# An antibody against a charged β-sheet surface

How does an antibody grip a surface where acids, bases and greasy side chains sit close together? The target, a DUF2147 domain-containing protein from Bacteroidota, offers strands bearing both kinds of charge, bordered by loops with aspartates, leucines and a tyrosine. Every structure and outcome here is a computed prediction, with no affinity measurement behind it.

Target sequence: MKKVYLTLILLTITISNVVAQNTPSDKIVGLWMSQEKDGKIEIYKSNNKYFGKLIWGKTMYEADGVTSKKDDKNKDKNLRSRKLKDLIILTDFVYRDGVWDDGEIYDAYSGKTYSCTMKLTNGKLNIRGYIGISLLGRTAIWEKVK

Starting antibody Fv: VH: QVQLQESGPGLVKPSETLSLTCTVSGFSVSNSTLHWVRQAPGKGLEWLGVIFKRGKKAYNTPFTSRLTISVDTSKNQFSLKLSSVTAADTAVYYCARSIGFILKHWGQGTLVTVSS VL: EIVLTQSPDFQSVTPKEKVTITCRASQSIGNELHWYQQKPDQSPKLLIKHASELQSGIPSRFSGSGSGTDFTLTINSLEAEDAATYYCQQNEIAINTFGQGTKLEIK

Backbone model:
């Protein structure tokens, strides 16, 4: 009977899978819904940096409910025709000391880009932009979507 | 490991420009948020200003007309210039790196005395 | 502008005692309050971030609490090496962000 060898193989596979799934910096990867329920973003990793794209927004569509609005407030007129749906709004974050730092957030409503940090607090994603000459911090809270 | 070291003249004459350089190792100035802080003898800490990656800057209100913070990516350094100094600018000057706008890493500090 | 007011300015303390330092913000700053230790002739060292998060390598006798406007740094069972000046700092807004400091000396 070869049951003993099968058991050892399963245990080895289980241990390897647990170790591979436990990268703290990747905890923010996935879908997030704003606490106000007015936006959904997808955070992803590329080239050891973190990015976020706008998946859905309460006001993202034209009156027909299916046509995405455009990035028409952008300072670069060559970018104004691009859709808000799937627009990359979080860029170039690096994980340092439990914080995703040195990134930027693009606000399509104002057409402005701000310096930005992210942190997890009690499983909620805090996205903090620094606004204006005084560097006033503004924090938005996001909840994980399954 | 992460290190910051301030350098520059220890003595500056009144009305001249105070110029300091921070040399860093263990990280790149081009992808960092970098600060200057000072401490007059026997006094508390005073935040001077910050430079973000991509060059955006903010200065504490009393210094907006006199302070310049800049980065030299080729030397992995950033610098402070404070014009029109007086004896009130005598202080230990620290460079620092923040993470989440919290001053995690500090240089050792350098004393600059403003005197004739 | 946010003013941080620490209390006390100075305290003479006995080893093994519990020490409490307070920091009050002139307006609400959520949990954006951080604590630093500065020993004589040394640069500041971050102890606690976000009001209560103890930094790696800092002894567990240090703890922080509070939110909004009222914050506390506690040293449970003071040791001689804890004689230093302690600063609170806020990063809710960037300008002039430190408290005036609290100096602890050993009796």
């Amino acid at each position: 009977m070869k049951k003993v060898y099968l058991t050892l193989i399963l245990l080895t596979i289980t241990i390897s899978n647990v170790v591979a799934q436990n990268t703290p910096s990747d905890k923010i990867v996935g879908l997030w819904m704003s606490q106000e329920k007015d936006g959904k973003i997808e955070i992803y990793k590329s080239n050891n940096k973190y990015f976020g794209k706008l998946i859905w927004g309460k006001t993202m569509y034209e009156a027909d409910g299916v046509t995405s609005k455009k990035d028409d407030k952008n300072k670069d007129k060559n970018l104004r025709s691009r859709k808000l749906k799937d627009l990359i709004i979080l860029t170039d974050f690096v994980y340092r000391d439990g914080v995703w730092d040195d990134g930027e957030i693009y606000d399509a409503y104002s057409g402005k880009t701000y310096s930005c940090t992210m942190k997890l607090t009690n499983g909620k994603l805090n996205i903090r932009g620094y606004i204006g000459i005084s560097l006033l911090g503004r924090t938005a809270i996001w909840e994980k979507v399954k | 490991q992460v290190q910051l070291q301030e350098s520059g003249p220890g003595l500056v004459k009144p009305s001249e420009t105070l110029s300091l350089t921070c040399t860093v190792s263990g990280f790149s100035v081009s992808n960092s948020t970098l600060h200057w802080v000072r401490q007059a003898p026997g006094k508390g800490l005073e935040w001077l200003g910050v430079i973000f990656k991509r060059g955006k800057k903010a200065y504490n209100t009393p210094f907006t007309s006199r302070l310049t913070i800049s980065v030299d990516t080729s030397k992995n350094q950033f610098s402070l210039k404070l014009s029109s100094v007086t004896a009130a600018d005598t202080a230990v000057y620290y460079c620092a790196r923040s993470i989440g706008f919290i001053l995690k890493h500090w240089g050792q500090g350098t004393l600059v005395t403003v005197s004739s | 502008e946010i003013v941080l007011t620490q209390s006390p300015d100075f305290q003479s303390v006995t080893p093994k005692e519990k020490v409490t330092i307070t920091c009050r913000a002139s307006q609400s700053i959520g949990n954006e309050l951080h604590w630093y230790q500065q020993k004589p002739d040394q640069s500041p060292k971050l102890l606690i971030k976000h009001a209560s998060e103890l930094q790696s390598g800092i002894p567990s006798r240090f703890s922080g609490s509070g939110s909004g406007t009222d914050f506390t740094l506690t040293i449970n069972s003071l040791e001689a090496e804890d004689a230093a000046t302690y600063y609170c700092q806020q990063n809710e807004i960037a300008i002039n962000t430190f408290g005036q400091g609290t100096k602890l000396e050993i009796k």

HC and LC mark the antibody's heavy and light chains, each numbered sequentially. Each round mutates the incumbent, the best design so far.

## CDR-H3 and the target's aspartates

What does HC G100D + HC K104A do? It is predicted to destabilize the complex severely, so the start remains the incumbent. In CDR-H3, the HC G100 backbone hydrogen-bonds to target D101, while HC K104 forms a salt bridge with target D97. The variant has no reliable pose, but adding an acid beside one aspartate and removing another's partner could both be costly.

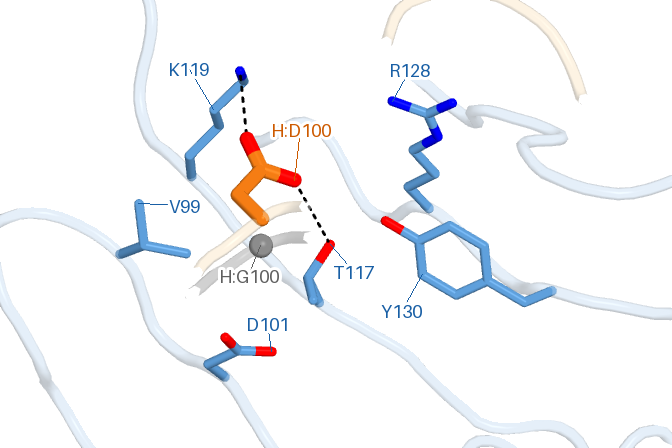
HC G100D is shown near target D101 and T117, with the old residue in gray, the new in orange and the target's in blue. These views use one predicted model apiece and draw its polar contacts as dashes; some don't hold up in repeat predictions, and the text doesn't count them.

How about positive charge, with HC N31R + HC G100R? Strong destabilization is predicted again. In the incumbent, HC N31 of CDR-H1 makes a backbone hydrogen bond to target R96. The variant cannot be placed with confidence. Although arginine complements target D101 in charge, it may be too large for the glycine's place.

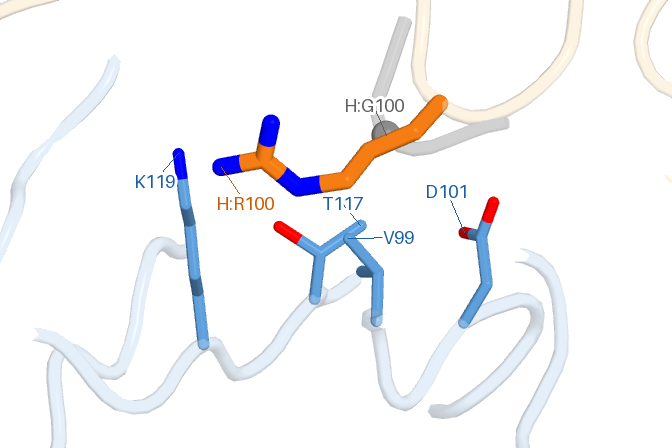
HC G100R is shown with target V99, D101, T117 and K119.

## CDR-L3 and the neighboring loops

What follows from LC E92Y + LC A94V in CDR-L3? Predicted stability is essentially unchanged, and the incumbent stays. LC Y92 keeps the backbone hydrogen bond to target R128, which needs no particular side chain. LC A94 rests against target L135, whereas the valine only grazes the loop around target I131. Target K119 trades its salt bridge with LC E32 for one with LC E53.

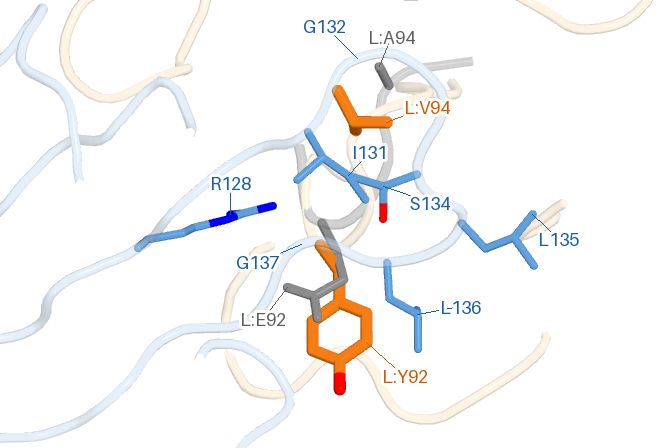
LC E92Y + LC A94V is shown with target R128, I131 and L135.

How does HC S32Y + HC G100V + LC N31E fare? It is predicted to destabilize the complex greatly, leaving no dependable pose. HC S32 in CDR-H1 and LC N31 in CDR-L1 only brush target D102 and K119, respectively. Suspicion therefore falls on HC G100, where even an uncharged, branched side chain may disturb the backbone bond to target D101.

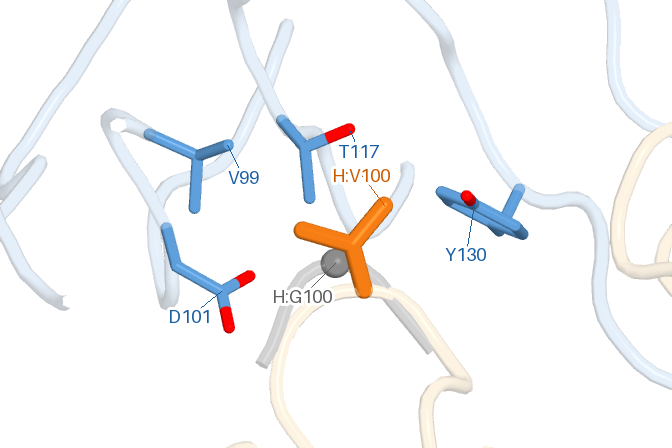
HC G100V is shown with target V99, D101, T117 and Y130.

And LC I93S + LC A94Y? This pair is predicted to stabilize the complex and becomes the incumbent. LC I93 leans on target L136, while the serine just skims target R128. LC Y94 lies against target I131 in place of alanine's contact with L135, and HC N31 loses its bond to target R96. The ring may cover more hydrophobic surface, though neither mutation is tested alone.

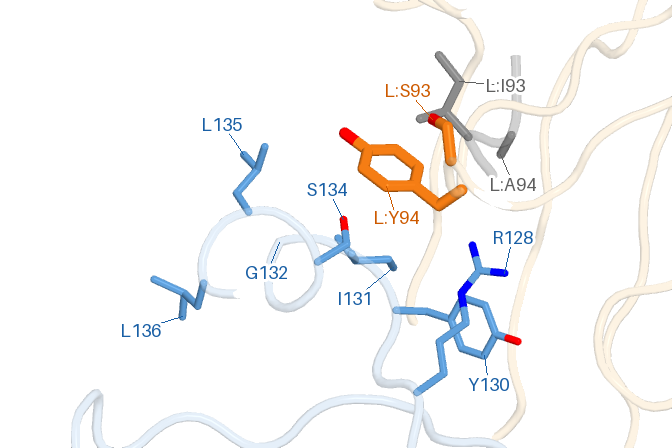
LC I93S + LC A94Y is shown with target R128, I131, L135 and L136.

## CDR-H2, CDR-L1 and the charged flanks

What happens with HC F52L + HC S98Q? The prediction is a large destabilization, without a trustworthy pose. HC F52 in CDR-H2 nestles against target S115, Y130 and I131, and HC S98 in CDR-H3 scarcely reaches target D101. Leucine may be a poor substitute for the flat ring, or glutamine may crowd its loop.

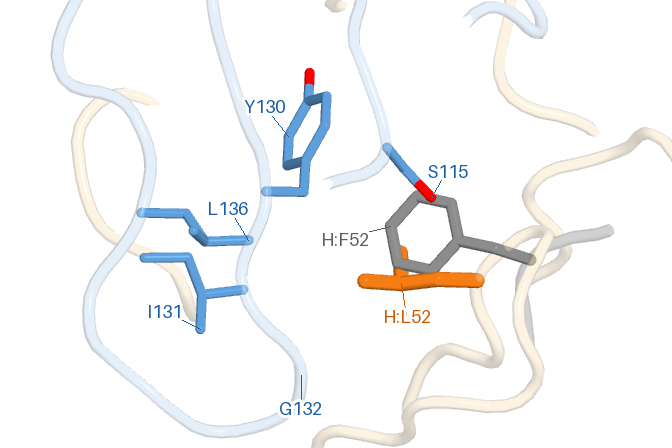
HC F52L is shown with target S115, Y130 and I131.

Where does LC E32Y + LC S93I + LC I95L lead? It is predicted to destabilize the complex and is set aside. In CDR-L1, LC E32 exchanges its salt bridge with target K119 for a tyrosine that lies against target R128 and hydrogen-bonds to T139. LC I93 regains target L136, and LC position 95 makes no lasting contact either way. HC K53 also comes near the like-charged target K49, so poorer electrostatics may outweigh the added packing.

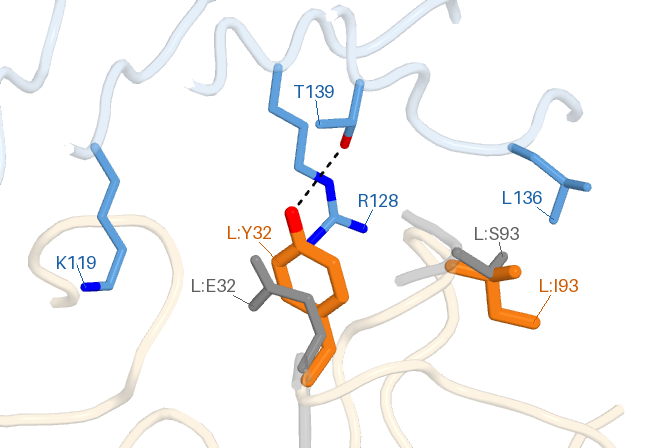
LC E32Y + LC S93I is shown with target K119, R128, L136 and T139.

What of HC F52Y + HC R54H + LC H50E? The modelled complex is sharply destabilized, and its pose is uncertain. HC R54 in CDR-H2 forms a salt bridge with target E104, which a shorter, mostly neutral histidine would struggle to keep. The added hydroxyl at HC position 52 may also disturb packing, while LC H50 in CDR-L2 has only glancing contact with target V99 and K119 to lose.

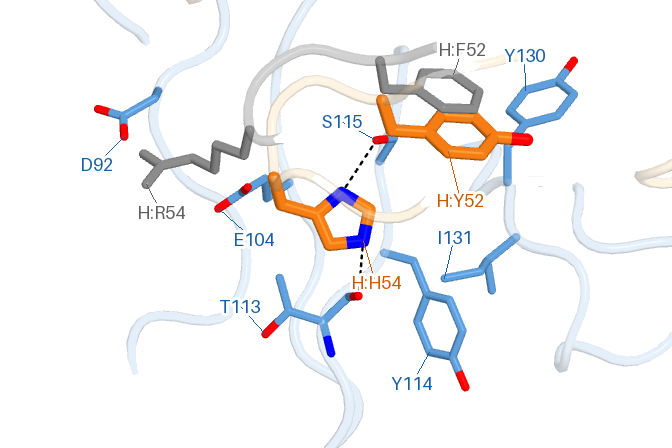
HC F52Y + HC R54H is shown with target E104, S115, Y130 and I131.

How does the complex take HC N31D + HC R54K + HC G100E? A large loss of stability is predicted, with no credible pose. HC N31 now lies only loosely by target R96 and D102, and lysine preserves the charge facing target E104. Glutamate is the likeliest cause, since it brings both bulk and like charge to target D101.

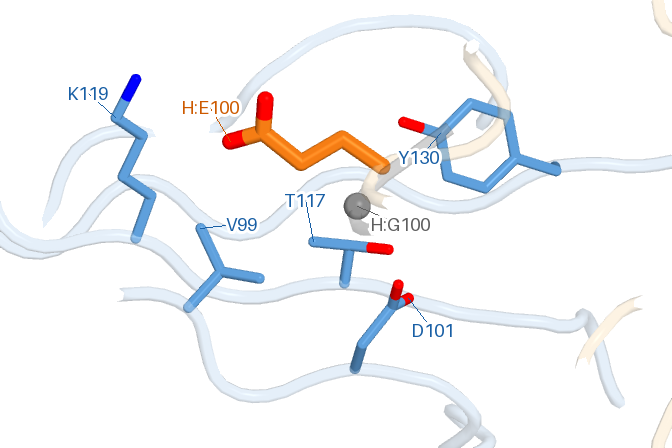
HC G100E is shown with target V99, D101, T117 and K119.

## Where CDR-H3 and CDR-L3 meet the strands

What comes of HC F101Y + LC N96R? It is predicted to stabilize the complex and takes over as incumbent. HC F101 contacts target Y130; in a shifted pose, the tyrosine also lies across target C116, T117, R128 and G129, hydrogen-bonding to S115 and the backbone of S115 and C116. LC N96 has no steady contact and the arginine merely grazes target Y130, but LC N91 gains a backbone bond to that residue. Either mutation could drive the shift.

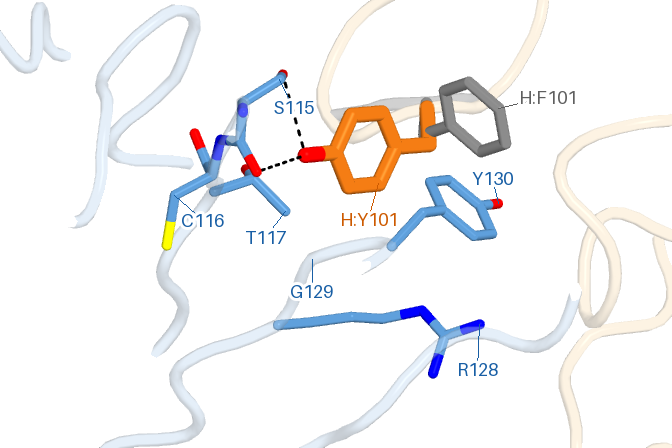
HC F101Y is shown with target S115, C116, T117 and Y130.

What would you expect from HC Y101K + LC E32Y? The pair is predicted to destabilize the complex heavily. Lysine keeps a hydrogen bond to target S115 and contact with C116 and Y130, but loses the packing against T117, R128 and G129. LC Y32 replaces a salt bridge to target R128 with hydrogen bonds to R128 and T139. Losing the ring and losing the charge pair probably both matter.

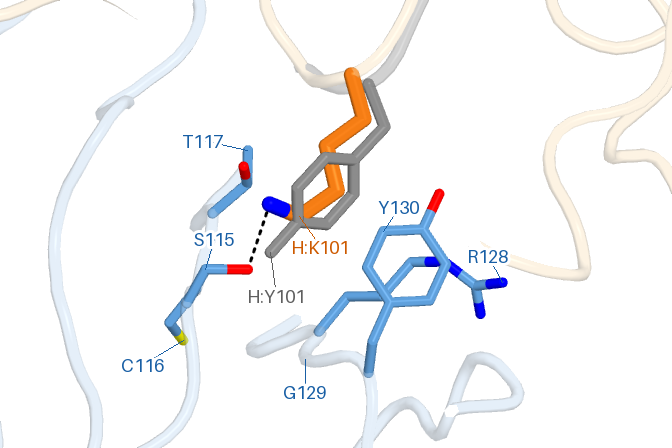
HC Y101K is shown with target S115, C116 and Y130.

And HC R54K + HC Y101L? Here too the predicted destabilization is large. HC K54 holds the salt bridge to target E104 but drops the one arginine makes with D92. Leucine touches target T117 and R128, giving up the hydrogen bonds and the packing against C116, G129 and Y130. Hydrophobicity alone seems insufficient here.

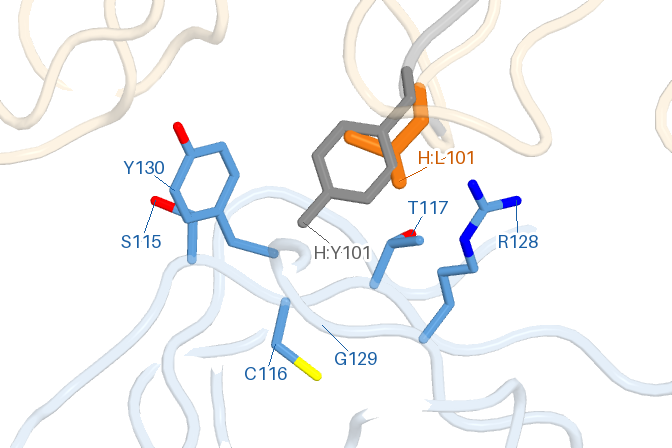
HC Y101L is shown with target T117, R128 and Y130.

How does HC Y101F + LC N91T + LC Y94V compare? The trio is predicted to stabilize the complex and is carried forward. Phenylalanine loses tyrosine's hydrogen bonds yet still covers target C116, T117, G129 and Y130, suggesting that the hydroxyl is dispensable. LC T91 keeps the backbone bonds to target R128 and Y130. LC V94 keeps the packing against target Y130 and L135 and the backbone bond with L135. These contacts do not explain the gain.

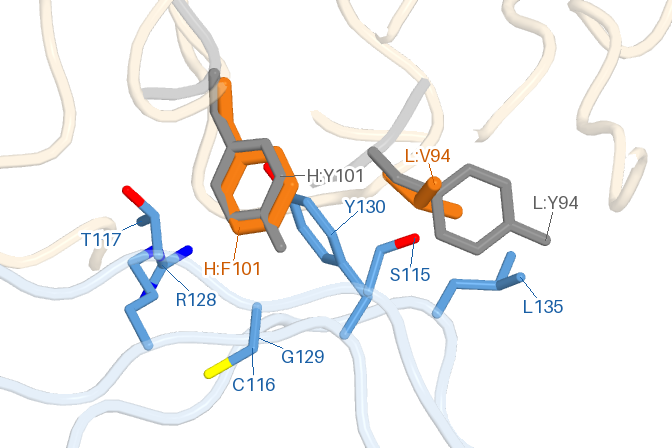
HC Y101F + LC Y94V is shown with target C116, T117, Y130 and L135.

## Backbone bonds and light-chain salt bridges

What does HC K56I + HC G100H + LC E53W bring? It is predicted to destabilize the complex severely, and no reliable pose emerges. HC K56 in CDR-H2 only skirts target Y114 and Y130, but LC E53 in CDR-L2 has a salt bridge to target K119 that tryptophan cannot make. Histidine may also be too bulky to replace the glycine at target D101.

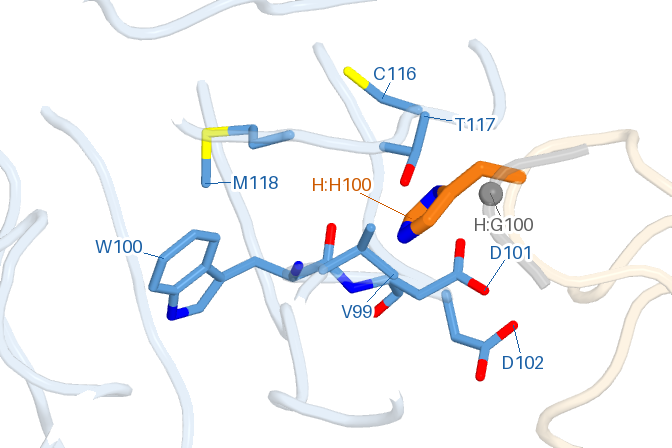
HC G100H is laid onto the incumbent's pose, with target V99, D101 and T117.

What about LC T91N + LC E92L? Destabilization is predicted, so the incumbent holds. LC position 91 keeps its backbone bonds to target R128 and Y130, as does LC position 92 with target G137. Leucine, however, forfeits the salt bridge to target R128, a plausible cost in this pose. HC F101 also loses contact with target G129, and LC H50 its hydrogen bond to target K119.

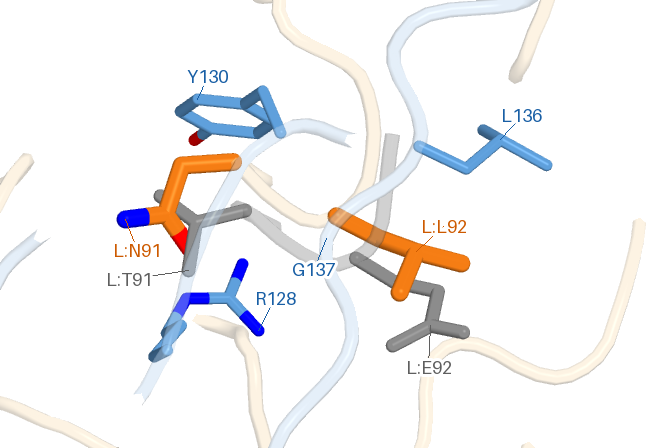
LC T91N + LC E92L is shown with target R128, Y130 and G137.

## The whole interface

The best design in the series is the start with LC N91T + LC I93S + LC A94V + LC N96R, all in CDR-L3. Its complex is predicted to be far more stable than the starting one, and its interface is modelled with confidence.

Final sequence: VH: QVQLQESGPGLVKPSETLSLTCTVSGFSVSNSTLHWVRQAPGKGLEWLGVIFKRGKKAYNTPFTSRLTISVDTSKNQFSLKLSSVTAADTAVYYCARSIGFILKHWGQGTLVTVSS VL: EIVLTQSPDFQSVTPKEKVTITCRASQSIGNELHWYQQKPDQSPKLLIKHASELQSGIPSRFSGSGSGTDFTLTINSLEAEDAATYYCQQTESVIRTFGQGTKLEIK

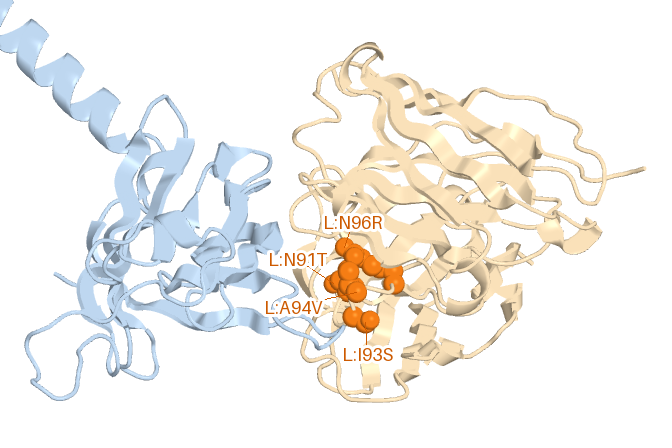
The final complex is shown with the target in pale blue, the antibody in pale orange and side chains that differ from the start as orange spheres.

So what does this target want? The predictions favor glycine at HC 100, with its backbone bonded to target D101, and an aromatic ring at HC 101 lying across target C116, T117, G129 and Y130. They favor a CDR-L3 that makes backbone bonds with target R128, Y130, L135 and G137, with threonine, serine, valine and arginine at LC 91, 93, 94 and 96 as the best combination tried.

Around this core, the favored design keeps HC F52 against target S115 and matches charges: HC R54 with target E104, HC K104 with target D97, LC E32 and LC E92 with target R128, and LC E53 with target K119.

The predictions disfavor variants that add a side chain at HC 100, remove the ring at HC 101, replace HC F52 or HC R54, or swap LC E32 for tyrosine. Because every round combines mutations, each preference for a single position remains an inference.